# Designing an antibody Fv against a Thermobifida fusca monooxygenase

The target is a monooxygenase from Thermobifida fusca, possibly a single domain of it.

Target sequence: MGDDEEEYHGTVTAVFDETEVTVTAHLAGHFDPLSGEYRWTGRLVADPELDRLFRQGQRAVLLRTPEGYAGKGELVEVNVWGGYRVRGRGRPPFAVPELSAEEI

Starting binder, with heavy (HC) and light (LC) chains each numbered sequentially: VH: EVQLLESGGGLVQPGGSLRLSCAASGFTFSSSDMSWVRQAPGKGLEWVSAITSGEGRTYYADSVKGRFTISRDNSKNTLYLQMNSLRAEDTAVYYCVKLEVDRDAGYPTRLDSWGRGTTVTVSS VL: QSVLTQPPSVSEAPGQRVTIACSGSSSNIVLGYVSWYQQLPGKAPTLLIYYNNKRPSGVSDRFSGSKSGTSASLAISGLQSEDEADYYCAAWDIDEDLIVFGGGTKVTVL

In silico complex, binder last:
């Protein structure tokens, strides 16, 4: 059971259809045994360009990290302080250390 | 020095209403995000409501949504909580709180300063 | 029914070290910054620790915070009688979009 929590705190490039936005993100993920997929979630820090894109209806986003990882996600909602909740399935935009099979 | 002084608590019957006030001083009230936190007797802390400094966006815990209204008057440096349709479960000490919201976080990162609280008792 | 889990009480002799655990989840402890509050008997809470491990001006360096995975910890070294209080952890929860609290831990100095 690979129930480890992985996390990322740092810069991401949020890629939309026509534009890219560089923001700070706090992300975490884990393997979900019920769905059989890796799941990840987090928050993008408030940014005026991100707000404009969200108001225009943009939801699908590709997150890239400086380390070269990329993950497809979805902007879900904005809180009253302007932070955006993001989530995704499958490959995350951050490193996932391999869980040793011997530990099972 | 930040000072927050709550008033307006008291004894009220179920279904009744109260309006809490919080007088603020020692900081720029109009540019600060504010909140109400409550503590039922012998219990822990519950975040009740918040209001931002700018557009005055509001947040409410599910337990009070539709019954409580947070507001502010920046000309008087005063935060309010209008409490309607009060229930026994609303019995608590209510604290006025100054929030800190850091740009790098995108949410309140701490409950920076607290008033001394005002007691609300909802009882027959 | 606190979202964050703390032991109800801990006790130690004066001068000793006590540690308070705060257990949460990826939606709060992992993704959010942890803060701690001290509530002396009959008083309002006051900020003790923020950003997981930072002390506000005026808070003794006997208090320290840490965080690992889904758990956070407050340590009090050199325990003194004036440290008898309730201690609460808190963090932002991204699923609930609110600040969640632990249930509180009563510290008793023996």
């Amino acid at each position: 059971m690979g129930d480890d929590e992985e996390e990322y705190h740092g810069t991401v490039t949020a890629v939309f259809d026509e534009t890219e936005v560089t923001v700070t993100a706090h992300l975490a993920g884990h393997f979900d045994p019920l769905s059989g997929e890796y799941r990840w979630t987090g928050r993008l820090v408030a940014d005026p360009e991100l707000d404009r894109l969200f108001r225009q209806g943009q939801r699908a986003v590709l997150l890239r990290t400086p380390e070269g990882y990329a993950g497809k996600g979805e902007l879900v909602e904005v809180n009253v302080w302007g932070g955006y909740r993001v989530r995704g399935r499958g490959r995350p935009p951050f490193a996932v250390p391999e869980l040793s099979a011997e530990e099972i | 020095e930040v000072q927050l002084l709550e008033s307006g608590g008291g004894l009220v019957q179920p279904g009744g209403s109260l309006r809490l006030s919080c007088a603020a001083s020692g900081f720029t009230f109009s540019s600060s995000d504010m909140s109400w936190v409550r503590q039922a007797p012998g219990k822990g802390l519950e975040w009740v409501s918040a209001i931002t400094s700018g557009e005055g966006r509001t947040y409410y815990a599910d337990s009070v949504k539709g019954r409580f209204t947070i507001s502010r008057d920046n000309s008087k440096n005063t935060l309010y909580l209008q409490m309607n349709s009060l229930r026994a479960e609303d019995t608590a000490v209510y604290y006025c709180v100054k929030l800190e919201v850091d740009r790098d976080a995108g949410y309140p990162t701490r409950l920076d300063s607290w008033g001394r609280g005002t007691t609300v008792t909802v009882s027959s | 029914q606190s979202v964050l889990t703390q032991p109800p009480s801990v006790s130690e002799a004066p001068g000793q070290r006590v540690t308070i655990a705060c257990s949460g989840s990826s939606s709060n402890i992992v993704l959010g910054y942890v803060s701690w509050y001290q509530q002396l008997p009959g008083k309002a809470p006051t900020l003790l620790i923020y950003y997981n491990n930072k002390r506000p001006s005026g808070v003794s360096d006997r208090f320290s915070g840490s965080k690992s995975g889904t758990s956070a910890s407050l340590a009090i070294s050199g325990l003194q009688s004036e440290d008898e209080a309730d201690y609460y952890c808190a963090a932002w929860d991204i699923d609930e979009d609110l600040i969640v609290f632990g249930g509180g831990t009563k510290v008793t100095v023996l």

Every structure and binding outcome here comes from computation rather than measurement.

## The Trp81 pocket and surrounding loops

What does HC Pro108Met/LC Val30Asn/LC Ile94Gln do? In the starting binder, the proline rests on target Trp81, the valine on target Glu7, and the isoleucine on target Gly42 and Arg43, with a backbone hydrogen bond to the latter.

Result: Predicted affinity is lower, and the starting binder remains the parent sequence. The mutant cannot be placed reliably on the target, and no single substitution can be blamed.

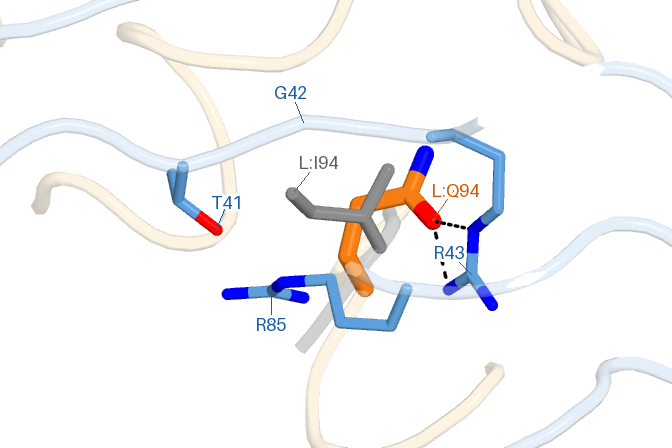
LC Ile94Gln is shown near target Gly42, Arg43 and Arg85, with the old side chain gray, the new one orange and target residues blue. Only one of the repeated predictions is pictured each time, with dashes for its possible hydrogen bonds; only those that persist from model to model count as bonds in the text.

What happens with HC Tyr59Thr, which replaces a CDR-H2 tyrosine that has no consistent contact with the target?

Result: This substitution is predicted to boost binding greatly, and the mutant becomes the parent sequence. Threonine settles against target Val80, although HC Trp47 loses contact with target Trp81. A short, branched side chain probably fits beside this hydrophobic loop more easily than a bulky ring.

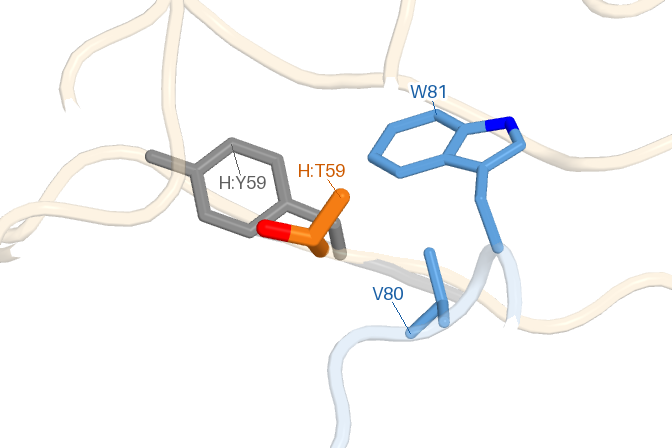
HC Tyr59Thr is shown with target Val80 and Trp81.

How does the charge reversal HC Arg103Glu fare, where the CDR-H3 arginine only grazes target Val45?

Result: Predicted affinity is about the same, so the parent sequence stays. Glutamate also just brushes Val45, while a backbone hydrogen bond to target His26 passes from LC Leu31 to HC Asp104. Charge seems to matter little at this peripheral position.

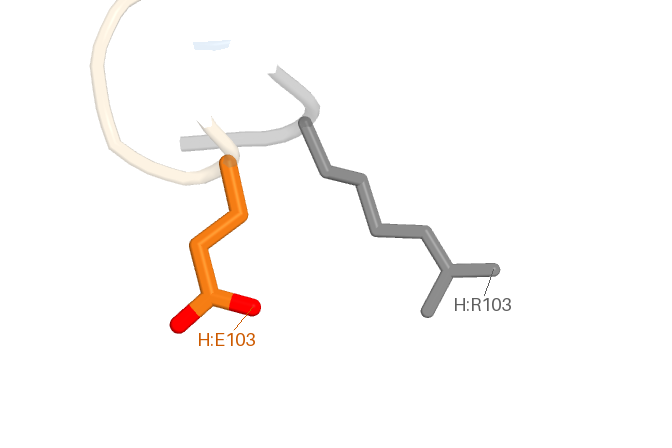
HC Arg103Glu is shown, with no target residue near enough to draw.

What about HC Pro108Leu, which replaces the CDR-H3 proline lying against target Trp81?

Result: There is a large predicted loss, and proline is kept. Leucine hardly reaches Trp81. HC Asp33 now leans on that tryptophan, but HC Ala50 loses touch with it, and LC Leu31 loses its backbone hydrogen bond to target His26. Proline's compact, rigid ring may help shape the pocket.

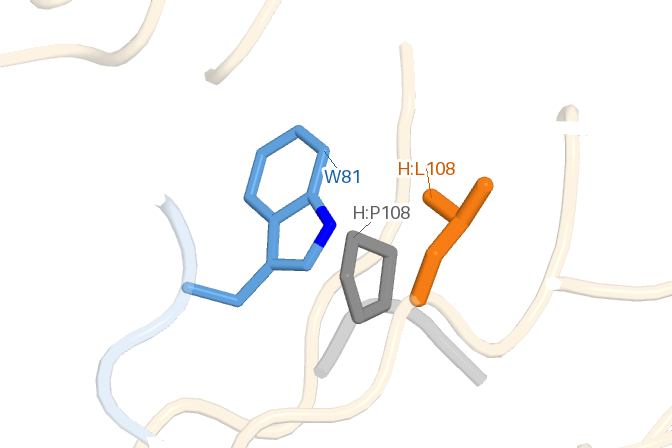
HC Pro108Leu is shown beside target Trp81.

And HC Pro108Glu, which trades the same proline on target Trp81 for a charged residue?

Result: The mutant is predicted to bind more weakly and is set aside. Glutamate finds no lasting contact, HC Ala50 again leaves Trp81, and HC Gly106 loses its backbone hydrogen bond to target Asn79. New contacts from HC Tyr107 to target Val45 and Ala46 apparently cannot make up for the proline's fit.

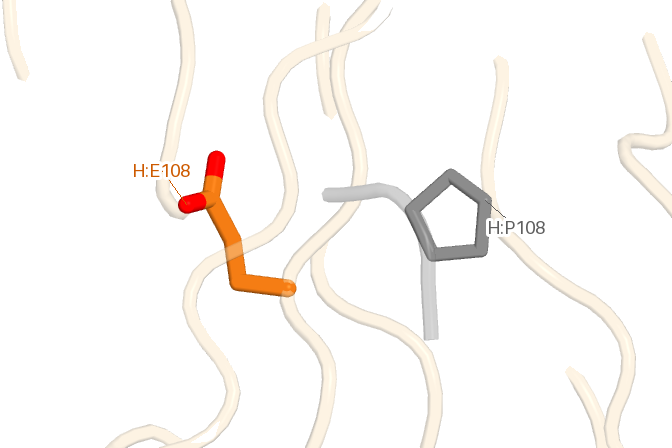
HC Pro108Glu is shown with the old binder laid onto the new pose and no target residue close enough to draw.

What follows from HC Tyr107Arg, at the neighboring tyrosine that lies against target Arg43?

Result: Predicted affinity is much lower, so tyrosine stays. The new arginine hydrogen-bonds to target His26, and LC Asp97 gains a salt bridge to target Arg43, additions that do not explain the loss. Possibly an aromatic ring suits Arg43 far better than another positive charge does.

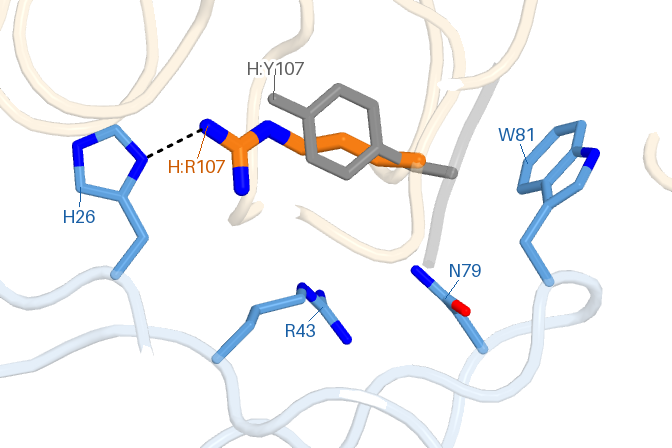
HC Tyr107Arg is shown among target His26, Arg43, Asn79 and Trp81.

What is the effect of HC Leu99Arg/LC Asn52Leu/LC Trp92Asn? HC Leu99 lightly touches target Trp81, LC Trp92 presses against it, and LC Asn52 in CDR-L2 has no regular target partner.

Result: Together they are predicted to weaken binding sharply, and none is retained. No dependable bound structure emerges. Removing an aromatic wall and adding a charge beside Trp81 could each disrupt the pocket, but their effects cannot be separated.

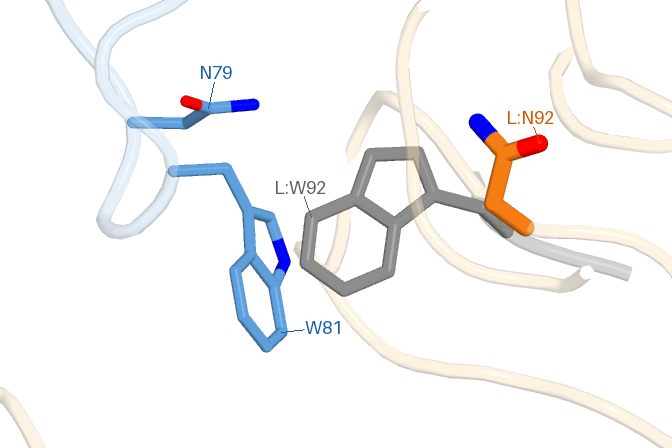
LC Trp92Asn is shown with target Asn79 and Trp81.

How does HC Asp33Phe fare, replacing the CDR-H1 aspartate that hydrogen-bonds to target Trp81?

Result: It is predicted to diminish binding, and aspartate remains. Phenylalanine and HC Tyr107 now contact Trp81, but HC Val101 no longer does, and HC Gly106 loses its backbone bond to target Asn79. The target tryptophan's ring NH probably favors a hydrogen-bond acceptor here over extra hydrophobic bulk.

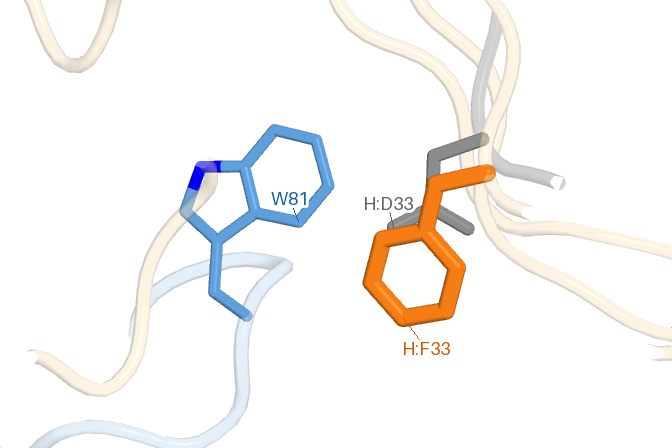
HC Asp33Phe is shown beside target Trp81.

## The CDR-L3 and heavy-chain contacts

What does LC Ile94Leu do, where the CDR-L3 isoleucine lies across target Gly42, Arg43 and Arg85?

Result: Predicted binding is essentially unchanged, and the parent sequence stands. Leucine keeps the contacts with Gly42 and Arg85 but not Arg43. This patch seems to tolerate a differently branched hydrophobic side chain of the same size.

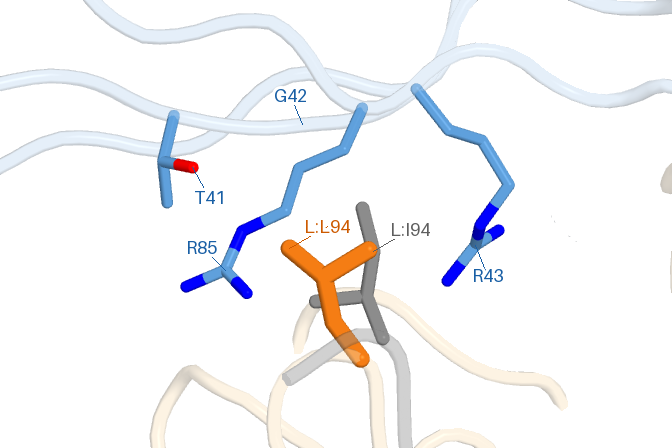
LC Ile94Leu is shown with target Thr41, Gly42, Arg43 and Arg85.

What happens with HC Thr59Trp/HC Asp104Tyr? The threonine sits against target Val80, while the CDR-H3 aspartate skims target Thr24 and Val45.

Result: The mutant is predicted to bind far more weakly and is dropped. Its position on the target is too uncertain to assign contacts. Tryptophan may be too bulky at HC position 59, as tyrosine seems to be, though HC Asp104Tyr could also be responsible.

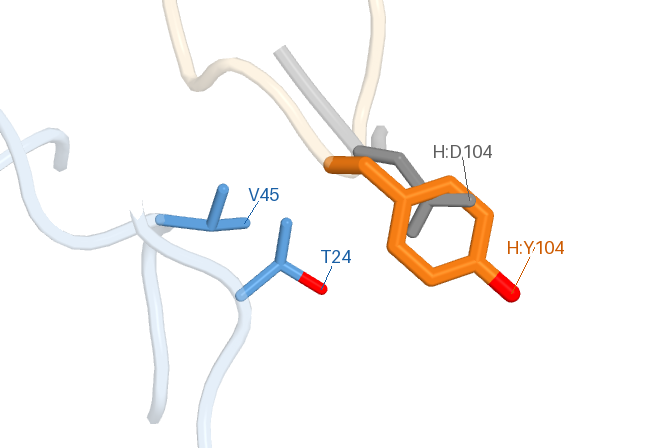
HC Asp104Tyr is shown near target Thr24 and Val45, with the mutant laid onto the earlier design's pose.

What about HC Pro108Val, which puts a small hydrophobic residue where proline meets target Trp81?

Result: This is a predicted loss, so proline stays. Valine keeps the Trp81 contact, yet HC Ala50 loses its own, and LC Leu31 gives up its bond to target His26 and its contact with target Gly42. New backbone hydrogen bonds to target Asp3 and Arg85 do not compensate. Leucine, glutamate and valine all separate HC Ala50 from Trp81, suggesting that proline's shape and backbone constraint matter beyond hydrophobicity.

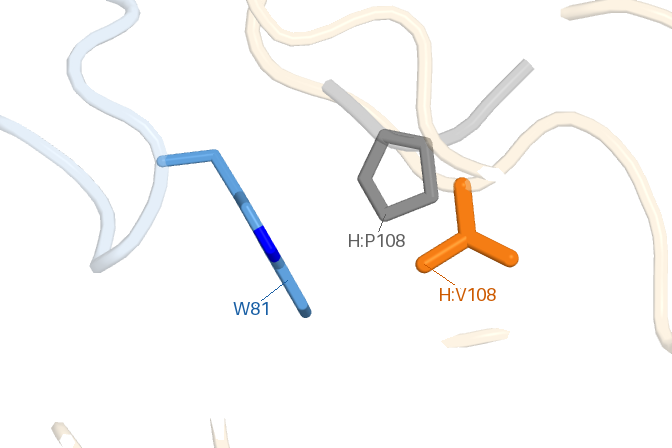
HC Pro108Val is shown beside target Trp81.

## The light chain and the target's charged residues

What comes of LC Asp97Gln, at a CDR-L3 aspartate close to the likewise negative target Glu77?

Result: The substitution is predicted to strengthen binding and joins the parent sequence. Glutamine rests against Glu77 and hydrogen-bonds to target Asn79. The neutral amide probably relieves charge repulsion while still suiting a polar surface.

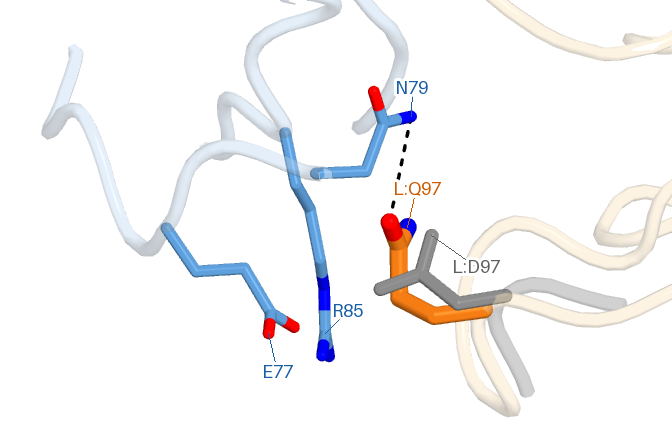
LC Asp97Gln is shown with target Glu77, Asn79 and Arg85.

How does LC Val30Ile/LC Tyr33Asp/LC Asp95Glu fare? In CDR-L1, the valine contacts target Glu7 and the tyrosine grazes target His9. The CDR-L3 aspartate lies against target Arg85 and forms a salt bridge with it.

Result: Predicted affinity is higher, and all three substitutions are carried forward. LC Ile30 reaches target Glu5 as well as Glu7 and makes a backbone hydrogen bond to target His26. LC Asp33 has no stable contact, while LC Glu95 lacks the salt bridge and only brushes target Glu77 and Arg85. The larger isoleucine may contribute, but no mutant isolates it.

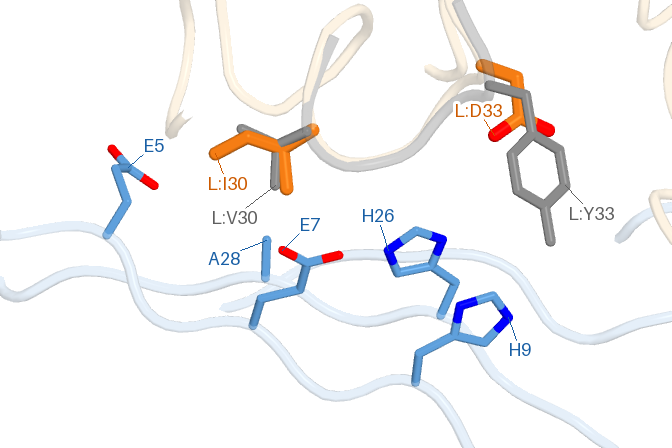
LC Val30Ile/LC Tyr33Asp is shown with target Glu5, Glu7, His9 and His26.

What does LC Pro56Ala do, at a CDR-L2 proline with no persistent target contact?

Result: Predicted affinity holds about level, and the substitution is not adopted. Alanine does not engage the target either. LC Ile30 loses its backbone bond to target His26, which suggests that this bond adds little.

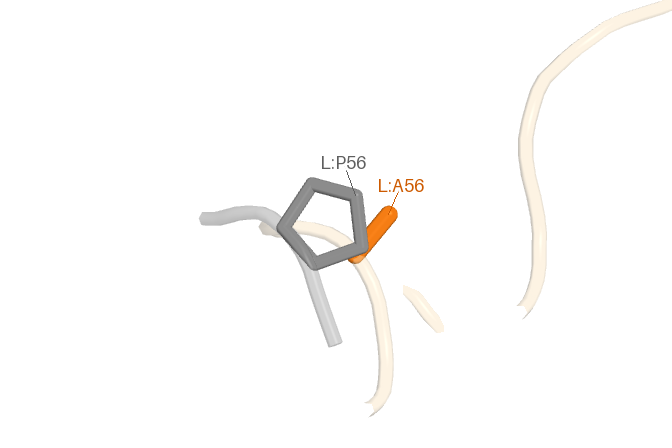
LC Pro56Ala is shown, with no target residue within drawing range.

## Along CDR-H3

What is the effect of HC Val101Ile/HC Arg110His? The valine lies against target Trp81, while the arginine makes no sustained contact with the target.

Result: The mutant is predicted to bind more tightly and becomes the parent sequence. Isoleucine keeps the Trp81 contact, and HC Leu99 now presses on that ring too. HC Arg57 hydrogen-bonds to the backbone of target Val80, and LC Thr70 meets target Glu5. Backbone bonds from HC Ala105 to target Arg43 and from LC Ile30 to target His26 disappear, as does the contact of LC Trp92 with target Asn79. Isoleucine may fill the pocket more snugly, though an indirect effect of histidine is also possible.

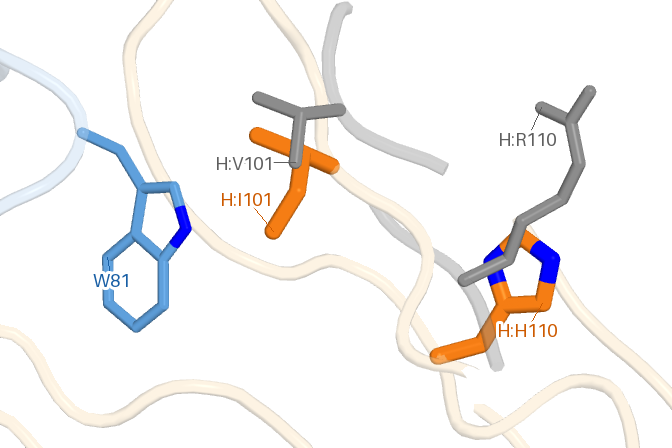
HC Val101Ile/HC Arg110His is shown with target Trp81.

## The whole interface

The best design carries HC Tyr59Thr/Val101Ile/Arg110His and LC Val30Ile/Tyr33Asp/Asp95Glu/Asp97Gln. Its interface is modelled with confidence, and it is predicted to bind far more tightly than the starting binder.

Final sequence: VH: EVQLLESGGGLVQPGGSLRLSCAASGFTFSSSDMSWVRQAPGKGLEWVSAITSGEGRTTYADSVKGRFTISRDNSKNTLYLQMNSLRAEDTAVYYCVKLEIDRDAGYPTHLDSWGRGTTVTVSS VL: QSVLTQPPSVSEAPGQRVTIACSGSSSNIILGDVSWYQQLPGKAPTLLIYYNNKRPSGVSDRFSGSKSGTSASLAISGLQSEDEADYYCAAWDIEEQLIVFGGGTKVTVL

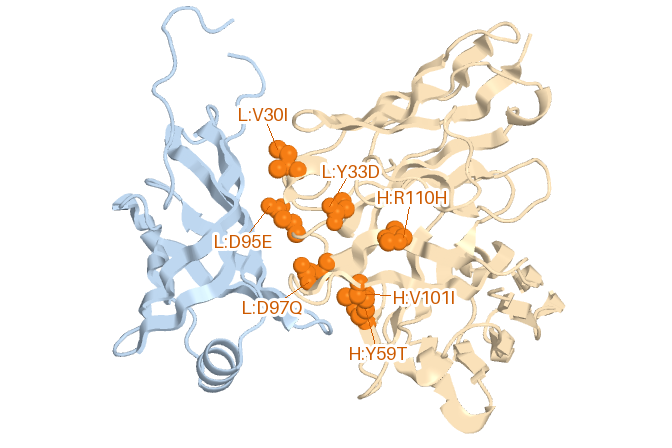
The final complex is shown with the target pale blue, the binder pale orange and side chains that differ from the start as orange spheres.

The predictions favor a close-fitting pocket around target Trp81. HC Asp33 accepts a hydrogen bond and HC Pro108 supplies a rigid ring, while HC Trp47, HC Ala50, HC Thr52, HC Leu99, HC Ile101 and LC Trp92 form a mostly hydrophobic lining. Beside target Val80, they favor a small residue such as HC Thr59.

Outside the pocket, they favor aromatic HC Tyr107 against target Arg43 and neutral, polar LC Gln97 beside target Glu77. Aliphatic side chains cover much of the rest: LC Ile30 on target Glu5 and Glu7, LC Leu31 across the strands bearing target His26 and Gly42, and isoleucine or leucine at LC position 94.

The predictions argue against replacing HC Pro108, trading the HC Asp33 hydrogen bond for bulk, or placing a large ring at HC position 59, arginine at HC position 107 or a negative charge at LC position 97.